# Substitutions in a minibinder against an IrrE N-terminal-like domain-containing protein

The target was an IrrE N-terminal-like domain-containing protein.

Target sequence: MKTHHWHPWRTLAIQYPHIAVSCDHVLPRGVAGLIKGNTIWLCKSLTQAERRSTLTHELIHVDRGIAPVVHRAREEHYVDVLAAQRLIPLSALLHGLQWTNDDYKLAEELWTDVHTVRVRRQNLTQVERAWLADRVEDPERP

Starting minibinder sequence: MRPFRTRRARRRLRRFIRQIRRELAEIGIEVVKAEVLDPDEPGLFIDLKGGAYIYLTAEIVEEAIAE

Modelled complex:
């Protein structure tokens, strides 16, 4: 496992000390987390990896503010992409892909959830795709 | 994908939204509105009192109402 550079709990404590997090309640089915006022709610049933991923998503909303209603679908997609980039650096994705192409195994290796892995892989930039292609298919090993 | 097009699916969606509203009310969160916004990327947006919202992807919603 590579060292993770992104620490959402540390970011919360340092940059948003006024925001409280509650993990004490099961949220409605399908709702992993939400933010309202100065409280982030994370569903009690989440695993540790899911909490990390969900908190990351909510913190990006905090940082970006409320998008206009007409752009909310686009904003949610963009926040998902930003969270996935934060949770899965390109070098970490390369390391995982050299071992497996299975999204579930990648999620375990990268300490995140399958959704985040899929979003990352489906939203690689052209530059990122080229970078990976050159290195994933390179059989040269010292 | 165009979820929620049948009368049965719409009925199940309304029931799911009522349950979400009830469960959020238990922790003091009031739902103002819930709607599917984008036919090309369908998902459920749930507006909360005070301007916040929750987004559920179509995949999540369809799994929830299919059971």
């Amino acid at each position: 496992m590579k060292t993770h550079h992104w620490h959402p709990w540390r970011t919360l404590a340092i940059q948003y000390p006024h925001i409280a997090v509650s993990c004490d309640h099961v949220l409605p089915r399908g709702v992993a987390g939400l933010i309202k006022g100065n409280t982030i709610w994370l569903c009690k049933s989440l695993t540790q990896a899911e909490r990390r991923s969900t908190l990351t998503h909510e913190l990006i909303h905090v940082d970006r503010g409320i998008a206009p209603v007409v752009h909310r679908a686009r904003e949610e997609h963009y926040v998902d992409v930003l969270a996935a980039q934060r949770l899965i650096p390109l070098s970490a994705l390369l390391h995982g892909l050299q071992w497996t192409n299975d999204d579930y195994k990648l999620a375990e290796e990268l300490w995140t959830d399958v959704h985040t892995v899929r979003v990352r892989r489906q939203n690689l930039t052209q530059v990122e795709r080229a970078w990976l292609a050159d290195r994933v298919e390179d059989p040269e090993r010292p | 994908m165009r979820p929620f097009r049948t009368r049965r699916a719409r009925r199940r969606l309304r029931r799911f939204i009522r349950q979400i509203r009830r469960e959020l009310a238990e922790i003091g969160i009031e739902v103002v509105k819930a709607e599917v916004l984008d036919p090309d990327e369908p998902g459920l947006f749930i507006d909360l009192k005070g301007g916040a919202y929750i987004y559920l992807t179509a995949e999540i919603v369809e799994e929830a109402i299919a059971e």

All structures and outcomes here were predicted computationally, and none was tested in the laboratory.

## Round 1: Tyr55→Phe

Tyr55→Phe, in the binder's second strand, left predicted affinity about the same. Tyrosine had rested against the target's helical Glu76, and phenylalanine kept that contact while also reaching Ala73. Elsewhere, the binder's Leu48 and the backbone of its Lys49 engaged target Lys36, with no net benefit. The tyrosine hydroxyl appeared dispensable, and the starting design remained the parent sequence.

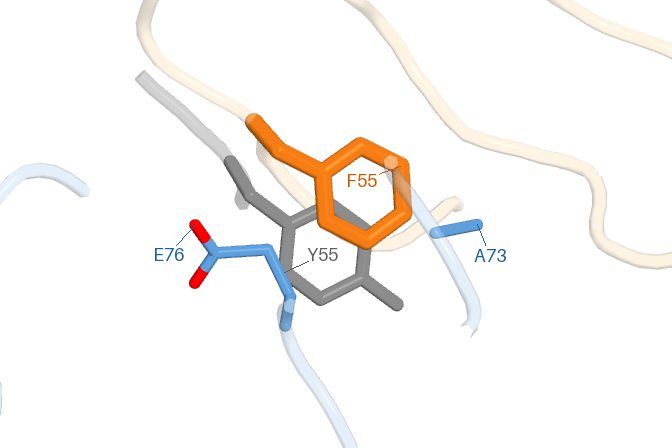
Tyr55→Phe beside target Ala73 and Glu76, with the old side chain in gray, the new one in orange and target residues in blue. In every panel, a dashed line is a polar contact in that particular model; some don't hold up in repeat predictions, and the text doesn't count them.

## Round 2: Asp47→His

With Asp47→His in the binder's first strand, the modelled interaction got weaker. Aspartate had formed a salt bridge with target Arg72, whereas histidine lay against target Val69. A mostly neutral ring was probably a poorer neighbor for the positively charged arginine than a carboxylate had been. Asp47 stayed.

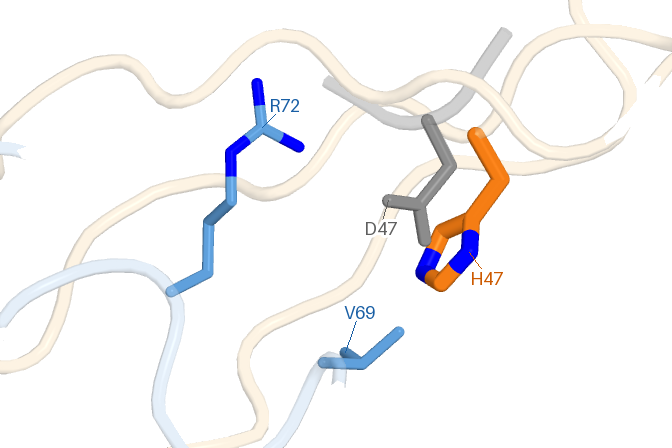
Asp47→His with target Val69 and Arg72.

## Round 3: Asp47→Glu

Asp47→Glu ranked level with the parent sequence and was not adopted. The longer side chain lost the salt bridge to target Arg72 and found no stable partner. Target Ala73 exchanged the binder's Phe45 for Tyr55, and the binder's Leu56 left target Val31. Since glutamate was tolerated and histidine was not, negative charge in this area may have mattered more than the salt bridge itself.

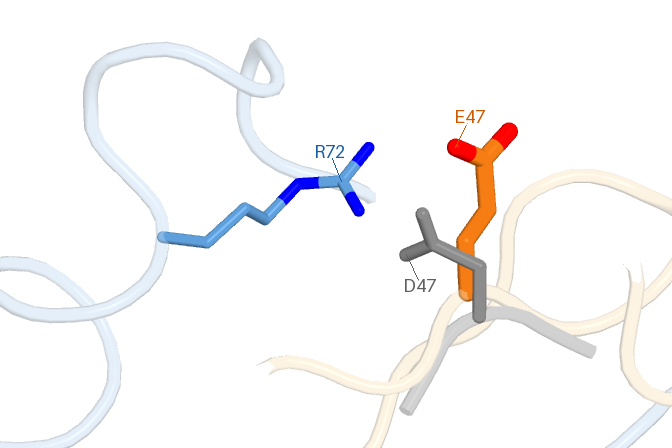
Asp47→Glu near target Arg72.

## Round 4: Ile27→Val

Predicted affinity fell with Ile27→Val, in the binder's first helix. Isoleucine had touched the target's His25 and Trp41, but valine, one carbon smaller, reached only His25. The position seemed to need enough nonpolar bulk to cover the surface by these rings, and the parent sequence kept isoleucine.

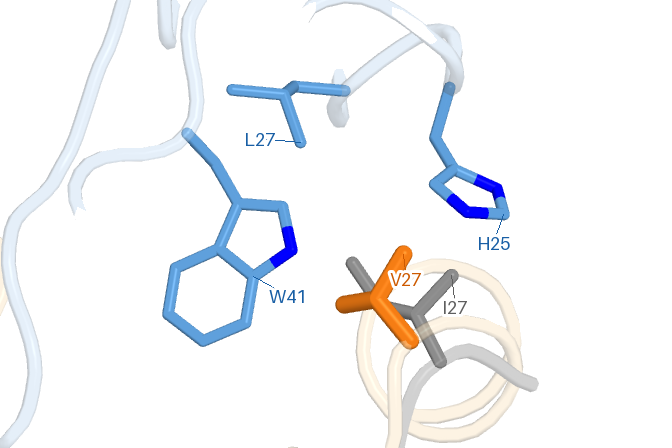
Ile27→Val with target His25, Leu27 and Trp41.

## Round 5: Lys49→Tyr

The loop substitution Lys49→Tyr made little difference to predicted binding. Lysine had only grazed target Lys36. With tyrosine there, a backbone hydrogen bond to Lys36 formed, and the binder's Leu48 settled against the same residue. Both contacts had also appeared in round 1, so neither required tyrosine at position 49. The substitution was set aside.

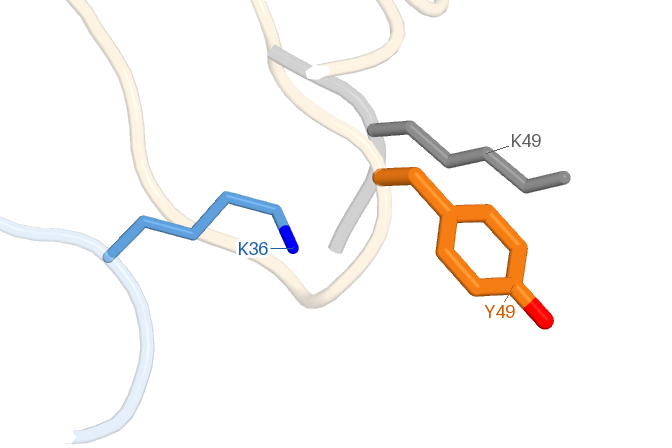
Lys49→Tyr next to target Lys36.

## Round 6: Ile20→Ala

Ile20→Ala, in the binder's first helix, was expected to help binding. Alanine still met Pro28 in a target loop, as isoleucine had, and the binder's Leu48 gained contact with target Lys36. That gain had brought no benefit in earlier rounds, so it was an unlikely explanation. Alanine favors helices, and its small methyl group may have let this one sit more comfortably against the rigid proline. The variant became the parent sequence.

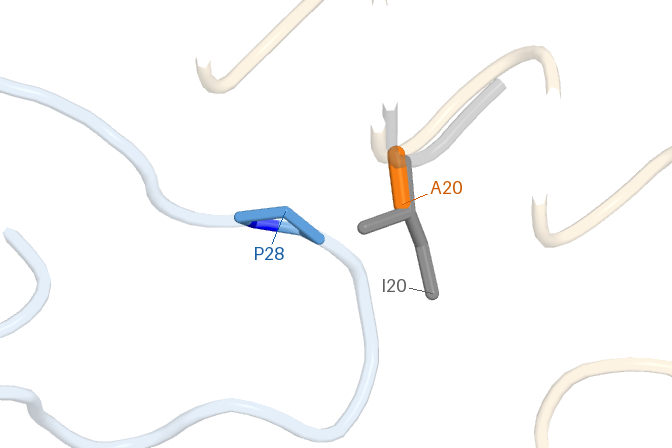
Ile20→Ala facing target Pro28.

## Round 7: Leu56→Gln

Leu56→Gln, in the binder's second strand, made the modelled interaction much weaker. Glutamine preserved leucine's contact with target Val31 and added a hydrogen bond to the backbone of target Arg29, while the binder's Phe16 lost hold of that arginine. One hydrogen bond probably could not repay the cost of taking a polar amide out of water and placing it against valine. Leu56 was retained.

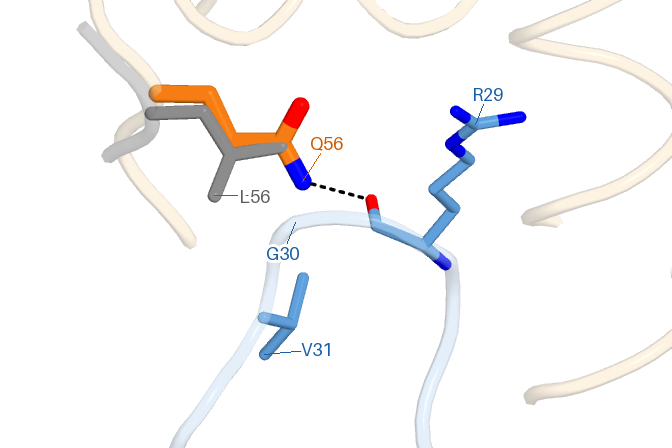
Leu56→Gln with target Arg29, Gly30 and Val31.

## Round 8: Ala52→Ile

The design ranked lower with Ala52→Ile, also in the second strand. Both side chains lay against target Lys36, but with isoleucine the binder's Leu48 lost that lysine, and its Tyr53 lost both its packing and its hydrogen bond with target Glu76. The branched side chain may have been too large for the gap and nudged the strand out of place. Alanine remained.

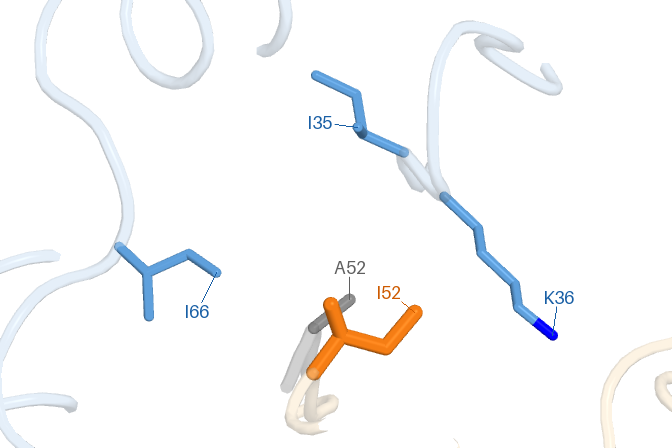
Ala52→Ile with target Ile35, Lys36 and Ile66.

## Round 9: Ile29→Tyr

Predicted affinity dropped sharply with Ile29→Tyr, in the loop after the binder's first helix. Isoleucine had nestled against the target's strand residues Leu34, Lys36 and Trp41. The variant could not be placed reliably on the target, so tyrosine's contacts were unknown. A large ring with a polar tip plausibly did not fit this largely hydrophobic site, and the substitution was discarded.

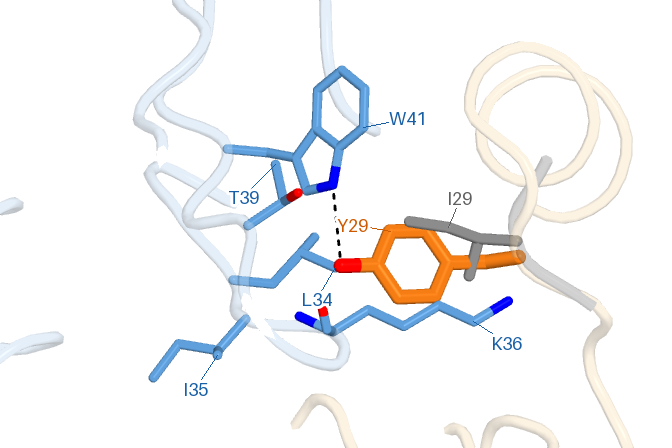
Ile29→Tyr with target Leu34, Ile35, Lys36, Thr39 and Trp41.

## Round 10: Glu63→Pro

Glu63→Pro, in the binder's second helix, was expected to hurt binding. Glutamate and proline alike only brushed target Arg29, yet the binder's Tyr53 again lost its hydrogen bond and packing with target Glu76. Proline lacks the backbone NH that holds a helix together, so a local distortion may have spread across the interface. The parent sequence was unchanged.

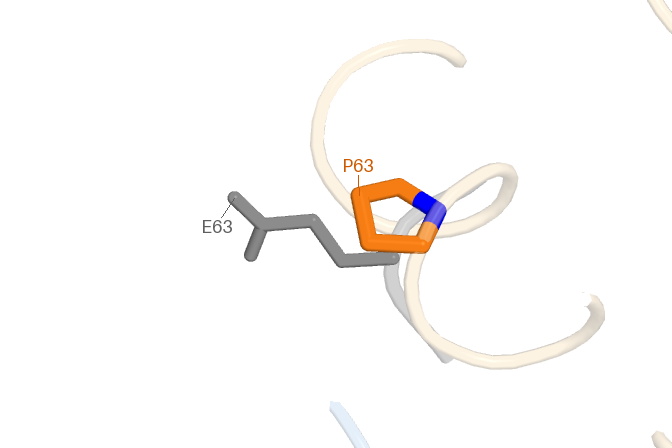
Glu63→Pro, with no target residue close enough to be drawn.

## Round 11: Ile54→Gln

Ile54→Gln lowered predicted affinity. From the binder's second strand, isoleucine had covered target Val31 and Leu34. Glutamine kept Val31 but gave up Leu34 and hydrogen-bonded to the backbone of target Gly33, while the binder's Tyr53 came away from target Glu76. As at position 56, a polar bond seemed a poor exchange for hydrophobic packing, so Ile54 stayed.

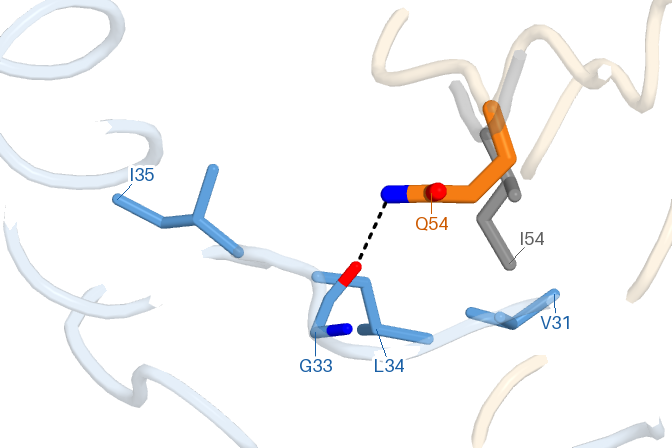
Ile54→Gln with target Val31, Gly33, Leu34 and Ile35.

## Round 12: Tyr55→Met

The modelled interaction weakened with Tyr55→Met, which was not carried forward. Methionine kept tyrosine's contact with target Glu76 and added Ala73, just as phenylalanine had, but this time the neighboring binder residue Tyr53 stopped packing against Glu76. Together, the two variants suggested that a flat, rigid ring supported this part of the second strand better than a flexible chain.

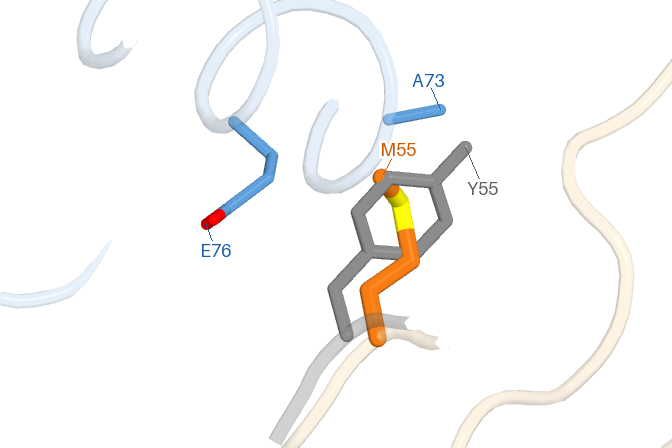
Tyr55→Met beside target Ala73 and Glu76.

## Round 13: Leu56→Phe

Leu56→Phe ranked far below the parent sequence. Phenylalanine held on to target Val31 and extended to Pro28, but the binder's Ala64 lost contact with target Arg29. The ring may have crowded this target loop. With glutamine also strongly disfavored, the site appeared to demand both leucine's nonpolar character and its moderate size, and leucine was kept.

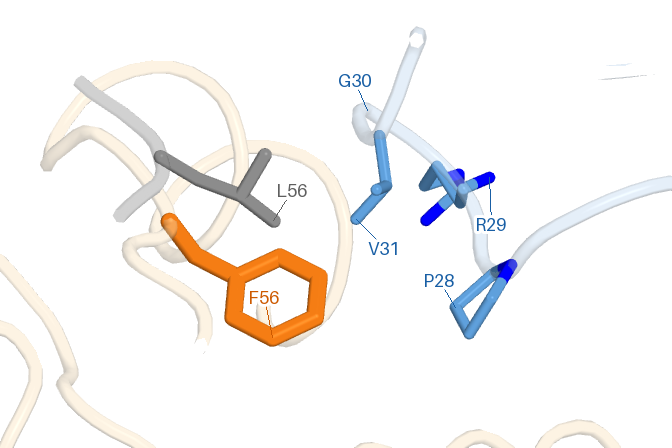
Leu56→Phe with target Pro28, Arg29, Gly30 and Val31.

## Round 14: Leu37→Pro

Predicted affinity rose with Leu37→Pro, in a binder loop. Neither residue made lasting contact with the target, so the contacts did not explain the gain. Proline restricts backbone motion and might have steadied the loop in a shape suited to the complex. This variant, which also carried Ala20, became the parent sequence.

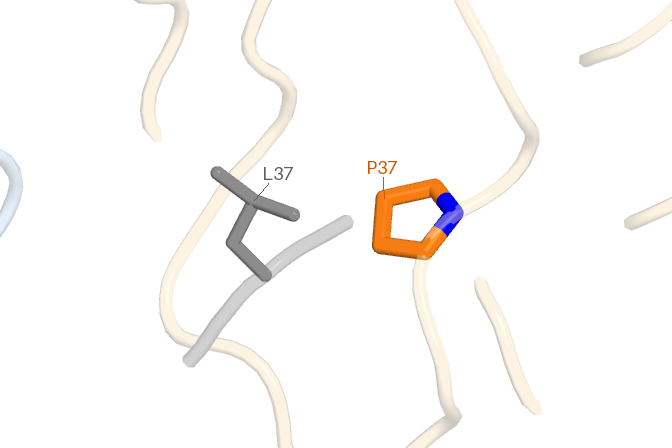
Leu37→Pro, with the old binder laid onto the new pose and no target residue near enough to be drawn.

## Round 15: Gly43→Asp

Gly43→Asp, in the binder's first strand, ranked lower and was dropped. Neither glycine nor aspartate engaged the target consistently, and the only change was a new backbone hydrogen bond between the binder's Ala64 and target Arg29, which did not account for the decline. Glycine may have allowed a backbone shape or tight fit within the binder that aspartate could not.

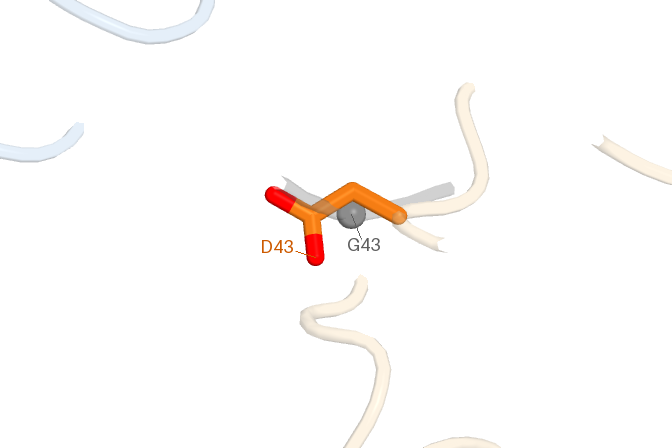
Gly43→Asp, with no target residue within drawing distance.

## Round 16: Ile27→Met

Predicted binding held steady with Ile27→Met. In this parent sequence, the first-helix isoleucine touched only target His25, while methionine also reached the target's Leu27 and Trp41. The wider coverage may have been offset by the cost of ordering a flexible chain. Given the loss with valine, an isoleucine-sized side chain seemed sufficient, and Ile27 remained.

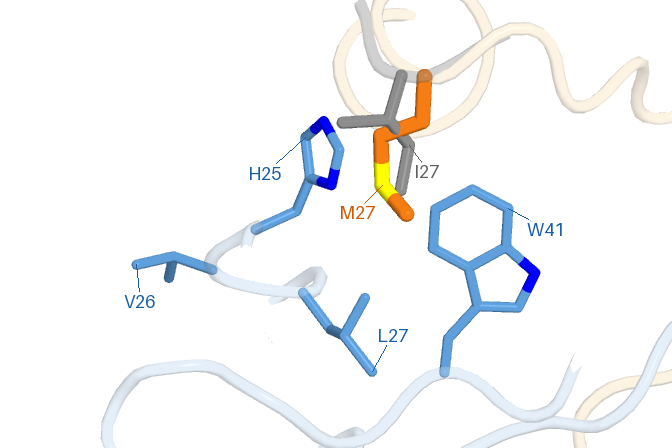
Ile27→Met with target His25, Val26, Leu27 and Trp41.

## Round 17: Leu48→Phe

Leu48→Phe, in the binder's first strand, weakened the modelled interaction. Leucine had only skimmed target Leu34 and Lys36, whereas phenylalanine pressed against both, and the binder's Tyr55 gained target Ala73. These additions left the loss unexplained, although the ring might have strained the binder's own packing. Leu48 was retained.

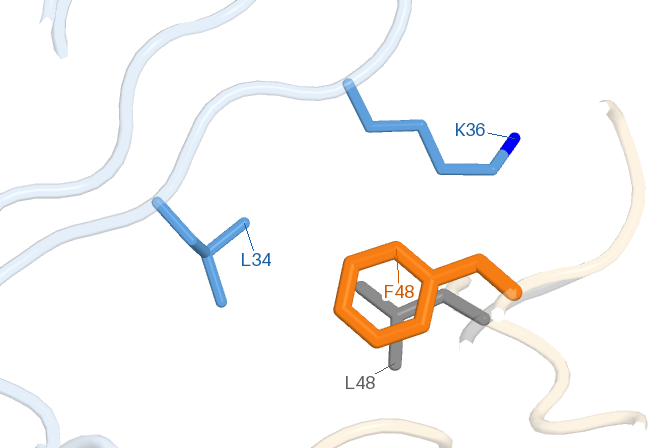
Leu48→Phe with target Leu34 and Lys36.

## The final design

The best design carried Ile20→Ala and Leu37→Pro. It ranked far higher than the starting design, and its interface was predicted with confidence.

Final sequence: MRPFRTRRARRRLRRFIRQARRELAEIGIEVVKAEVPDPDEPGLFIDLKGGAYIYLTAEIVEEAIAE

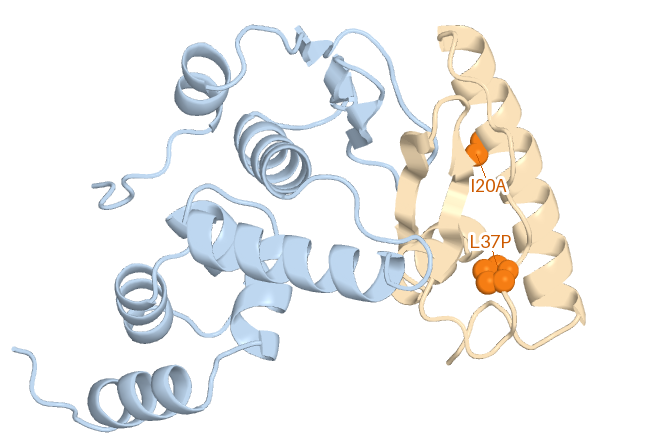
The whole final complex, with the target in pale blue, the binder in pale orange and the side chains that differ from the start as orange spheres.

## What the predictions favored for this target

Along the target's loop from His25 to Val31 and the adjoining strands, the predictions favored nonpolar side chains of closely matched size. The binder's Ala20, Glu23 and Leu24 met target Pro28, with alanine preferred to isoleucine at position 20. Binder position 27, against target His25, accepted isoleucine or methionine but suffered with valine. Binder Ile29 covered target Leu34 and Trp41, while Ile54 and Leu56 shared target Val31. Binder position 52 did better with alanine than isoleucine beside target Lys36. Target Arg29 was held by the binder's Phe16 and Ala64 and a salt bridge from Glu67, none of which was varied.

On the target's helix, the predictions favored an acidic residue at binder position 47 near Arg72 and an aromatic ring at position 55 against Glu76. The binder's Phe45 covered target Arg72 and Ala73, and its Tyr53 lay against Arg72 and hydrogen-bonded to Glu76. Every variant that loosened Tyr53 from Glu76 ranked lower, making that contact worth preserving.

The predictions argued against aromatic rings at binder positions 29, 48 and 56, glutamine at 54 and 56, aspartate at 43, and proline at 63 in the second helix, although proline was favored at loop position 37. Extra contacts alone were a poor guide, since neither retained substitution gave its own residue a new partner on the target.